Substitutions in a minibinder against a bacterial PIN-family toxin

The target is the PIN-family toxin component of a bacterial toxin-antitoxin system.

Target sequence: MKIAFDTNVIVAALRSRSGSSNALLRALRTGQIEAVASVPMMLEYEAVLMRPEQRQAAGMSVQDVNVFLDTLALLVTPVVPYFLWRPLLRDPDDEMVLDAAVSGGAEAIVTFNTQDFSPSSTLFNVQILTPAQAIRWLKKG

Starting binder sequence: PSWDVYLLIDEDIKDLFNSYDDIGEFILNKMFEILKEKKYNDPDYFIFLKFVFERLKKTNDSKEVKKKLSKFKKYLKQ

Predicted starting complex, target first:
Amino acid sequence: MKIAFDTNVIVAALRSRSGSSNALLRALRTGQIEAVASVPMMLEYEAVLMRPEQRQAAGMSVQDVNVFLDTLALLVTPVVPYFLWRPLLRDPDDEMVLDAAVSGGAEAIVTFNTQDFSPSSTLFNVQILTPAQAIRWLKKG
Amino acid sequence: PSWDVYLLIDEDIKDLFNSYDDIGEFILNKMFEILKEKKYNDPDYFIFLKFVFERLKKTNDSKEVKKKLSKFKKYLKQ
Repeated sequence: MKIAFDTNVIVAALRSRSGSSNALLRALRTGQIEAVASVPMMLEYEAVLMRPEQRQAAGMSVQDVNVFLDTLALLVTPVVPYFLWRPLLRDPDDEMVLDAAVSGGAEAIVTFNTQDFSPSSTLFNVQILTPAQAIRWLKKG
Repeated sequence: PSWDVYLLIDEDIKDLFNSYDDIGEFILNKMFEILKEKKYNDPDYFIFLKFVFERLKKTNDSKEVKKKLSKFKKYLKQ
């Protein structure tokens, strides 16, 4: 299963050790799933995770966040996205995730904001899943 | 370091780390492994290795980590 993570899934993974988002990152660590990412996506993860309220909620120092980001960068399948279409989505950060998912051949985008991505499922044959739905799909396989 | 640091690192080796510099060396060793496995044949991995290299340069002060960074830098010029 090849996916792309929206930033809110990465945030949730670090805030709850028992949640579906955390389970997906553990599945990535063990090779049960493949996750695509681009450098712009990694920069967005950094920008959000380094916010003081996010670090406090996760119980992570600045150094902890840096280690997490460095190790994540070495686990994901890197993608250099190519621009082939006009902006489709309202939020440029969501468009960035879509670009990497399509360019990397991801089967799904995993996000809590499924409606933000809804046009992409009809145009690009990319499923839009919550973390719980993605875990359920992984368990079927 | 907090436990969440080890989410993406194997928990079985967490006791090998006494500092963030030890973790930095571990990350650099992993970067060398990826470099050898890909044999410079995948430019997308090269971009990500360069991305992590520049991040480690900014976040690590130890002489041991800086020495390994200098060695790794030679492979980034290819």

All structures and binding effects described here are predicted by computation, and none has been measured.

1. The first variant makes Y20Q and F48W in the starting design, the initial template. Binder Tyr20 hydrogen-bonds to target Ser61 and Asp64, while Phe48 occupies a largely nonpolar target pocket including Val39, Met42, Ala73 and Pro78. The variant is inferior by the score and is set aside. Trp48 keeps the pocket contacts and bonds to the Ala73 backbone, but Gln20 loses both hydrogen bonds. That loss or the larger ring may be responsible.

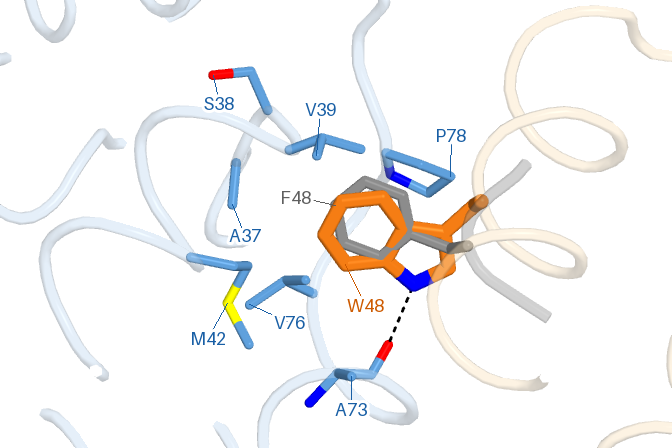
F48W, with the old side chain gray, the new one orange, and target residues including Val39, Met42 and Pro78 blue. Each close-up shows one of several predicted models, with close polar atoms joined by dashes; the text goes by what most predictions agree on, which may be fewer bonds.

2. M31R, F48Y and L56Y alter the pocket phenylalanine, a methionine resting on target Leu74 and a leucine grazing target Asp70. By the score, the result is far inferior. No reliable binding arrangement emerges, so a penalty for placing polar groups against nonpolar surface is only a conjecture.

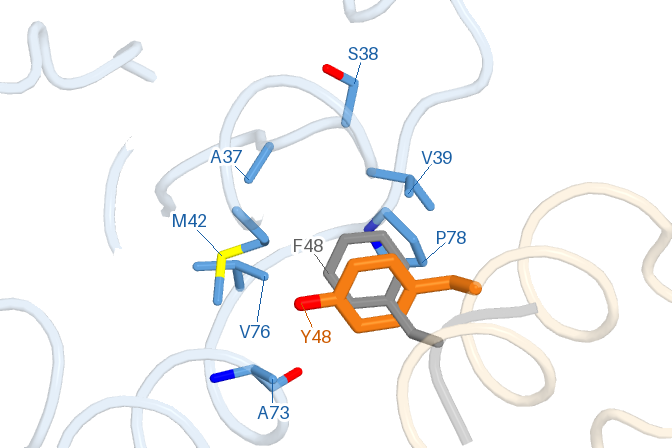
F48Y among target Val39, Met42, Ala73 and Pro78.

3. Y20N, I47N and F51W replace the hydrogen-bonding tyrosine, an isoleucine skimming target Val39 and Val80, and a phenylalanine against target Val39, Met42, Leu43 and Ala73. This variant is far inferior by the score. Trp51 keeps the same partners, whereas Asn20 reaches only target Gln63, again suggesting that the tyrosine's contacts matter.

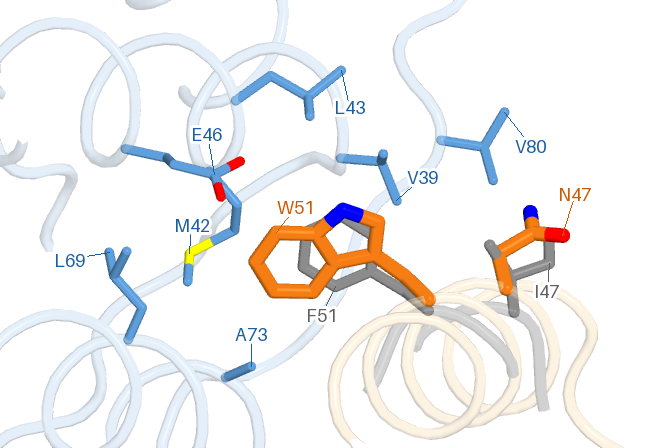
F51W and I47N near target Val39, Met42, Leu43 and Val80.

4. I47K and F51E put charges at the same two binder positions beside target Val39. The pair proves far inferior by the score, and the binder cannot be placed with confidence. A carboxylate at 51 would probably shed water without finding a partner on this hydrophobic patch.

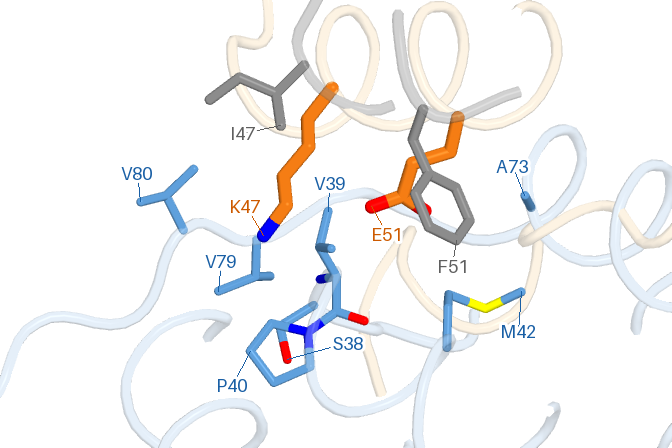
F51E and I47K, overlaid on the template's pose, near target Val39, Met42 and Val80.

5. W3D, V5A and Y6K change the binder's first helix, where Trp3 lies against target Arg17 and Arg26, Val5 meets target Asp64 and Val67, and Tyr6 has no steady partner. The score marks this variant as far inferior. The binder shifts: Lys6 pairs with target Asp64, Ala5 moves to target Leu14, Asp3 lacks a stable contact, and Leu7 leaves target Leu25 and Arg29. The new salt bridge may draw the helix out of place.

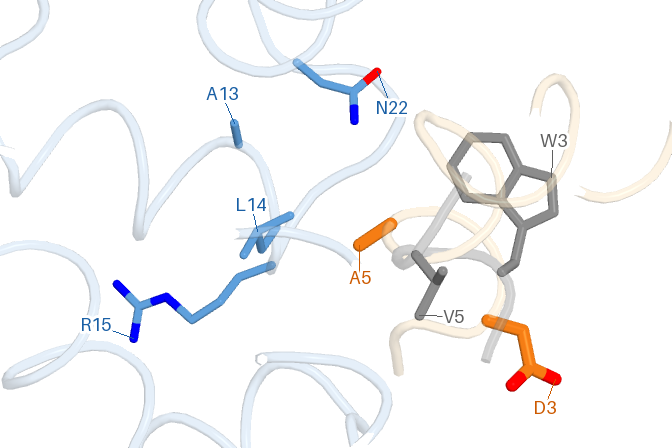
V5A and W3D near target Leu14, Arg15 and Asn22, with the old binder overlaid on the new pose.

6. I23S and I27L affect the third helix, whose Ile23 touches target Val67 and whose Ile27 touches target Asp70 and Thr71. The outcome is far inferior by the score, with no dependable model of the complex. Serine offers less nonpolar surface and leucine branches differently, so either could spoil the fit.

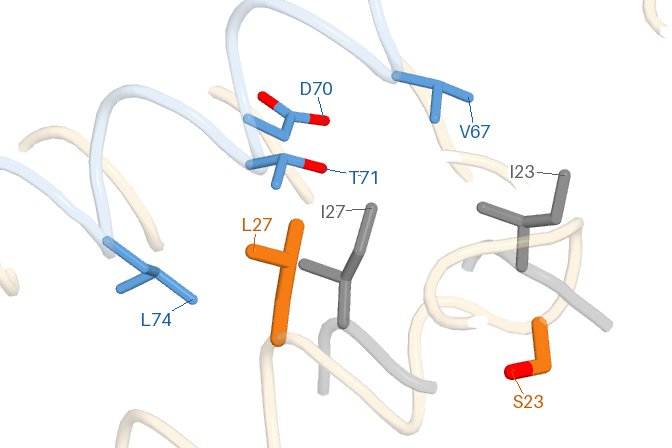
I27L and I23S facing target Val67, Asp70 and Thr71.

7. I27T, M31F and Y45D replace binder residues lying on target Asp70 and Thr71, Leu74, and Pro78, respectively. Together they are far inferior by the score. The binding geometry is uncertain, though greater polarity at 27 and 45 plausibly erodes hydrophobic contact.

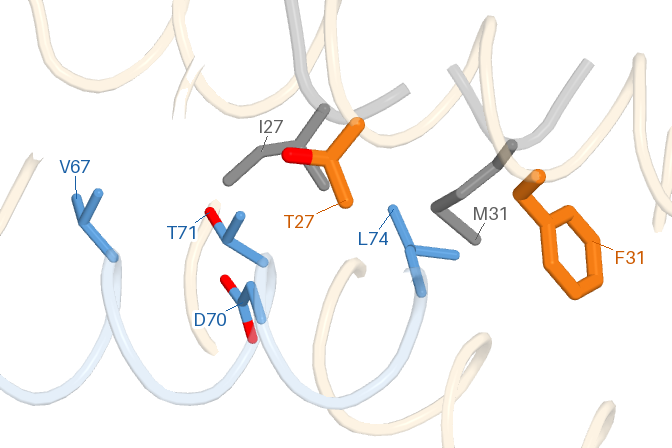
I27T and M31F beside target Asp70, Thr71 and Leu74.

8. V5A, K14R and T59R change the valine against target Asp64 and Val67, a lysine without a steady partner, and a loop threonine touching target Asn66. The variant is superior by the score and becomes the template. Ala5 keeps both contacts, and Arg59 keeps Asn66 while adding a salt bridge to target Asp70. That bridge may outweigh the approach of Arg14 to the like-charged target Arg29, although no substitution is tested alone.

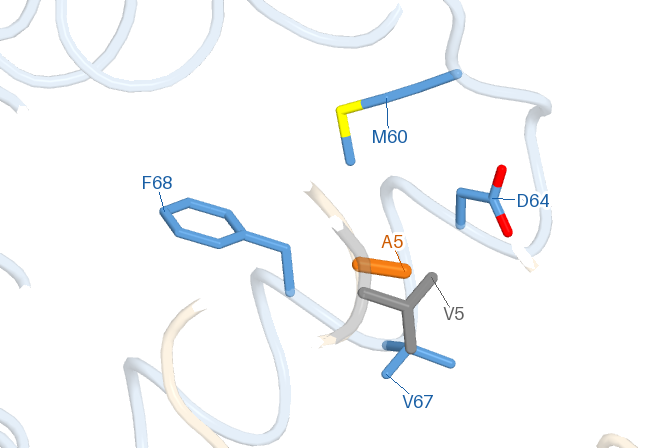
V5A beside target Met60, Asp64, Val67 and Phe68.

9. S2T, M31Y and F48I alter a serine hydrogen-bonded to target Asp64, the methionine on target Leu74, and the pocket ring. By the score, this combination is far inferior. Thr2 and Tyr31 keep their partners, but Ile48 reaches only target Val39 and Pro78. An underfilled pocket is the likeliest cause.

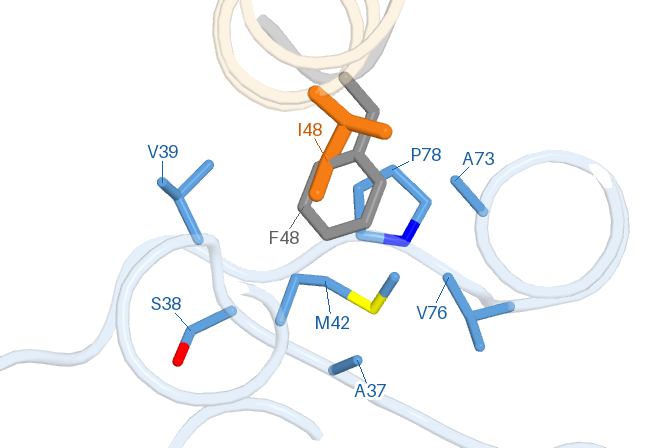
F48I among target Val39, Met42, Val76 and Pro78.

10. D10E and V52K replace a loop aspartate paired with target Arg29 and a valine against target Asp70 and Leu74. The result is inferior by the score. Glu10 loses the salt bridge. Lys52 bonds to the backbone of target Ala73 and touches Leu74, which binder Met31 and Ile34 no longer reach. Either loss could offset the new bond.

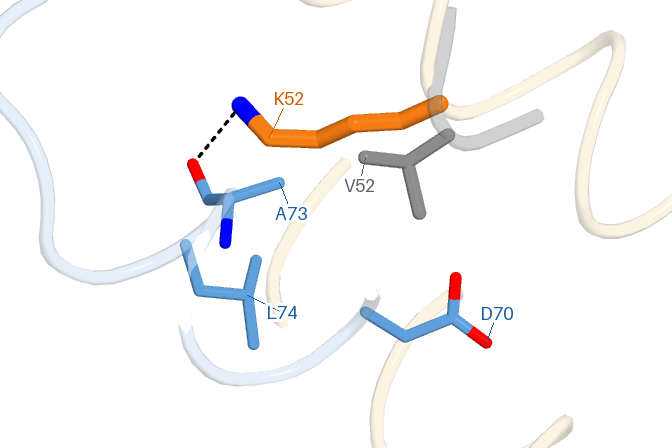
V52K near target Asp70, Ala73 and Leu74.

11. I27V shortens the isoleucine beside target Asp70, and R55E reverses the charge of an arginine that bridges target Glu46 and Asp70 and hydrogen-bonds to Asn66. The variant is far inferior by the score and has no trustworthy pose. Repulsion between Glu55 and the two target acids is a reasonable inference.

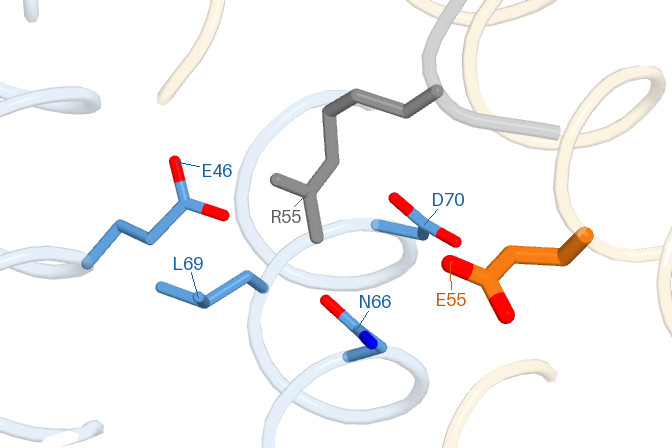
R55E, overlaid on the template's pose, near target Glu46, Asn66 and Asp70.

12. I9M and R59K change two loop residues, one against target Thr71 and the other paired with target Asp70. The score places the variant as far inferior. Both contacts survive, and the Met9 backbone bonds to target Arg29. Elsewhere, Tyr20 loses target Ser61 and Val52 loses target Leu74, but these changes hardly explain so large a drop.

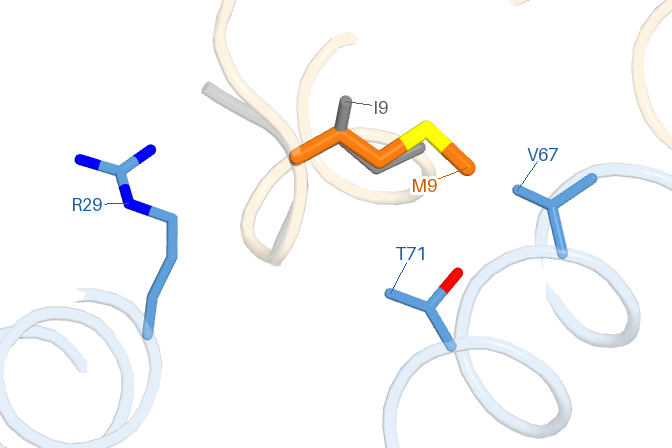
I9M near target Arg29, Val67 and Thr71.

13. S2L, I9M and L49Q replace the serine bonded to target Asp64, the isoleucine on target Thr71 and a leucine brushing target Leu74. This set is inferior by the score. Leu2 loses the hydrogen bonds, Met9 trades Thr71 for a backbone bond to target Arg29, and Gln49 stays marginal. A looser amino terminus may contribute.

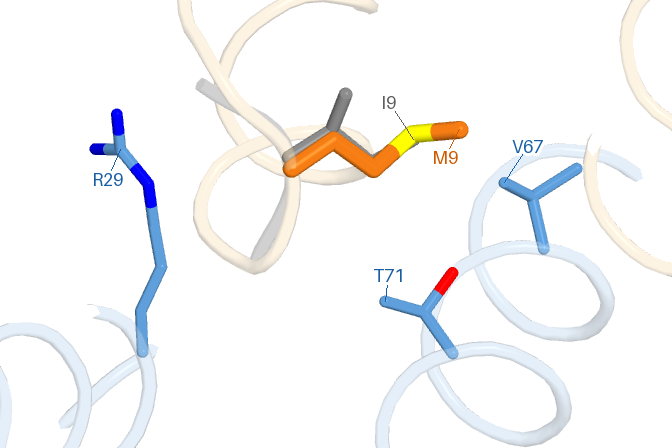
I9M with target Arg29, Val67 and Thr71.

14. L7Y, I34T and R55I alter a leucine contacting target Leu25 and Arg29, an isoleucine on target Leu74, and the arginine between target Glu46 and Asp70. Far inferior by the score, the variant yields no credible placement. Isoleucine cannot form the arginine's salt bridges, which probably accounts for part of the decline.

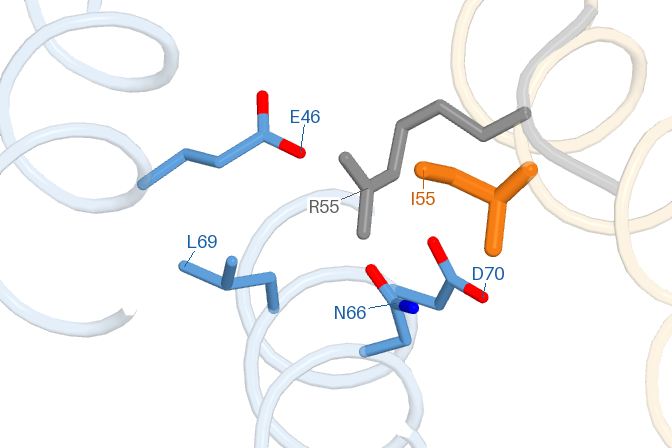
R55I, overlaid on the template's pose, beside target Glu46, Asn66 and Asp70.

15. M31L and F48V revisit the methionine on target Leu74 and the pocket phenylalanine. The pair is far inferior by the score. Leu31 preserves its contact, but Val48 touches only target Ala73 and Pro78. As with isoleucine, hydrophobicity without the ring's reach appears insufficient.

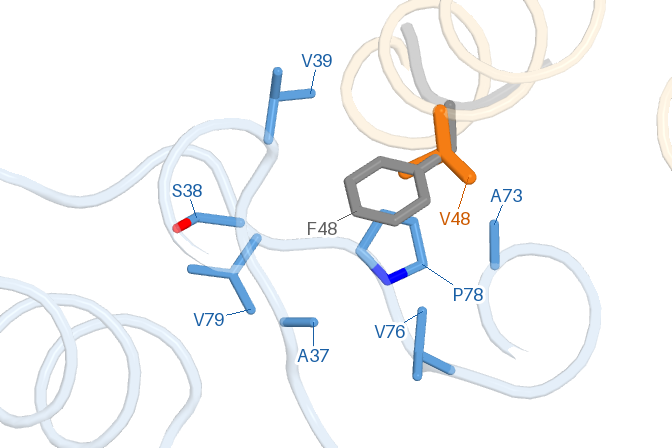
F48V among target Val39, Ala73, Val76 and Pro78.

16. W3D and D4N replace the tryptophan against target Arg17 and an aspartate against target Leu14 and Met60. By the score the variant is superior, and both substitutions join the template. Asp3 forms a salt bridge with Arg17, while Asn4 hydrogen-bonds to the backbones of target Leu14 and Ala58. Both may help, since an amide can donate hydrogen bonds that a carboxylate cannot. W3D and V5A now coexist, which points to Y6K or the different surrounding sequence as the difficulty in variant 5.

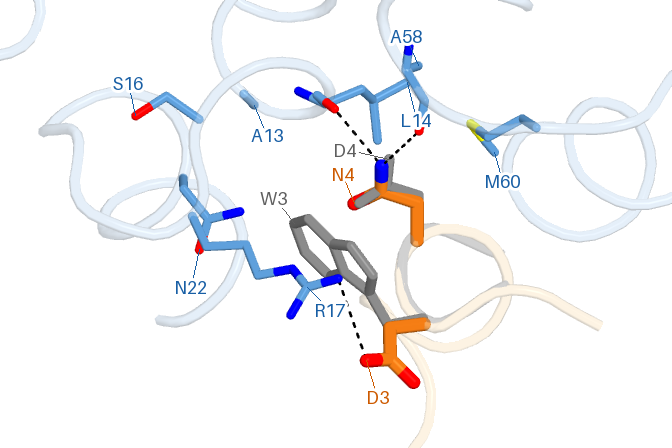
D4N and W3D beside target Leu14, Arg17, Ala58 and Met60.

17. D10H and E11S remove two binder acids that only graze target Arg29 in this template. The result is far inferior by the score. His10 has no steady partner, Ser11 brushes target Arg17, and binder Leu7 and Tyr20 each lose a hydrogen bond. The direct contacts explain little, though longer-range attraction to the target's arginines may matter.

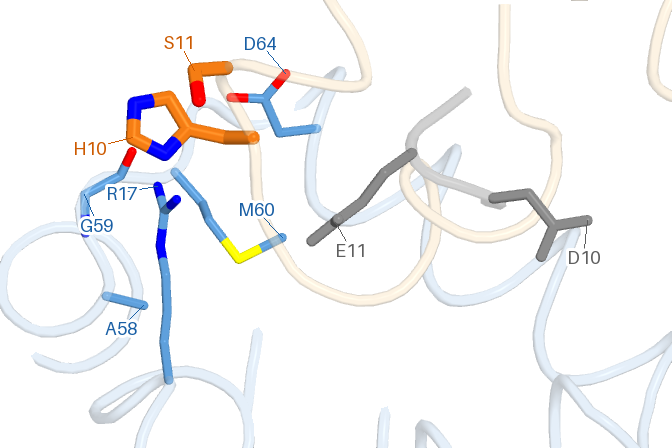
D10H and E11S with target Arg17, Met60 and Asp64, the old binder overlaid on the new pose.

18. Y20L, F48V and R55K change the tyrosine bonded to target Ser61 and Asp64, the pocket ring, and the arginine bridging target Glu46 and Asp70. The variant is far inferior by the score, and its position on the target is unresolved. Several anchors are probably weakened at once.

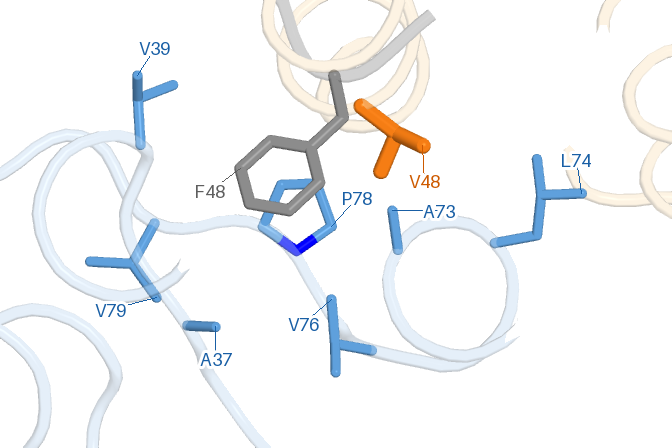
F48V near target Val39, Ala73, Val76 and Pro78.

19. Y45F and L56E replace a tyrosine on target Pro78 and a leucine just reaching target Asp70. By the score, they are far inferior. Phe45 retains Pro78, whereas Glu56 brings negative charge close to Asp70 and binder Phe51 loses target Val39. Repulsion seems the likelier cause, though the missing hydroxyl cannot be excluded.

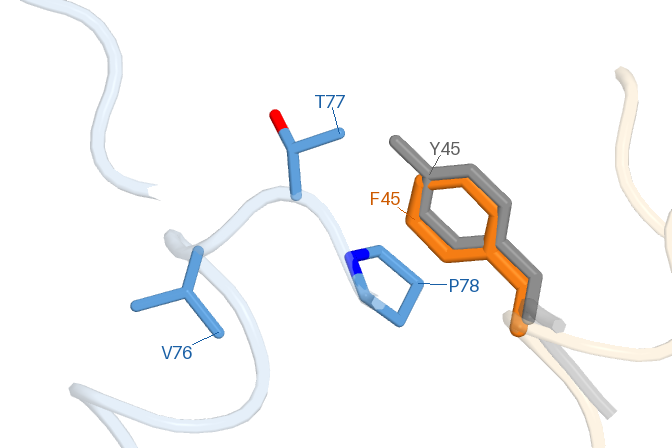
Y45F beside target Val76, Thr77 and Pro78.

The best design is variant 16, which carries W3D, D4N, V5A, K14R and T59R. It is superior to the start by the score, and its interface is predicted with confidence.

Final binder sequence: PSDNAYLLIDEDIRDLFNSYDDIGEFILNKMFEILKEKKYNDPDYFIFLKFVFERLKKRNDSKEVKKKLSKFKKYLKQ

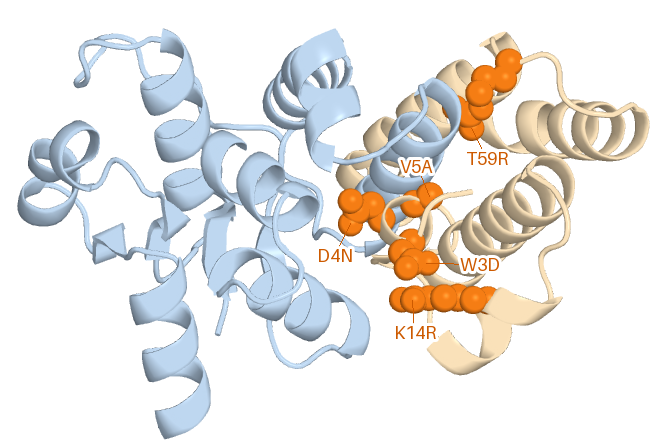
The final complex, with the target pale blue, the binder pale orange and side chains that differ from the start as orange spheres.

The predictions favor a hydrophobic center with matched polar groups around it, although every lesson here rests on combined substitutions. Binder Phe48 fills the target pocket around Val39, Met42, Ala73 and Pro78, with Phe51 alongside. Nonpolar side chains at binder positions 8, 9, 23, 27, 31, 34 and 52 cover the target helix from Val67 to Leu75.

Around this center, the predictions favor arginines at binder positions 55 and 59 for target Asp70, with Arg55 also reaching Glu46. Binder Ser2 and Tyr20 supply hydrogen bonds to target Asp64. The first helix suits an acid at 3 for target Arg17 and an amide at 4 for the target backbone, and it accepts alanine at 5.

The predictions disfavor variants with smaller aliphatic residues at binder position 48, an acid at 51, or negative charge at 55 or 56 near target Asp70. They also weigh against losing Tyr20, replacing the acids at 10 and 11, or making the third helix's contact face more polar.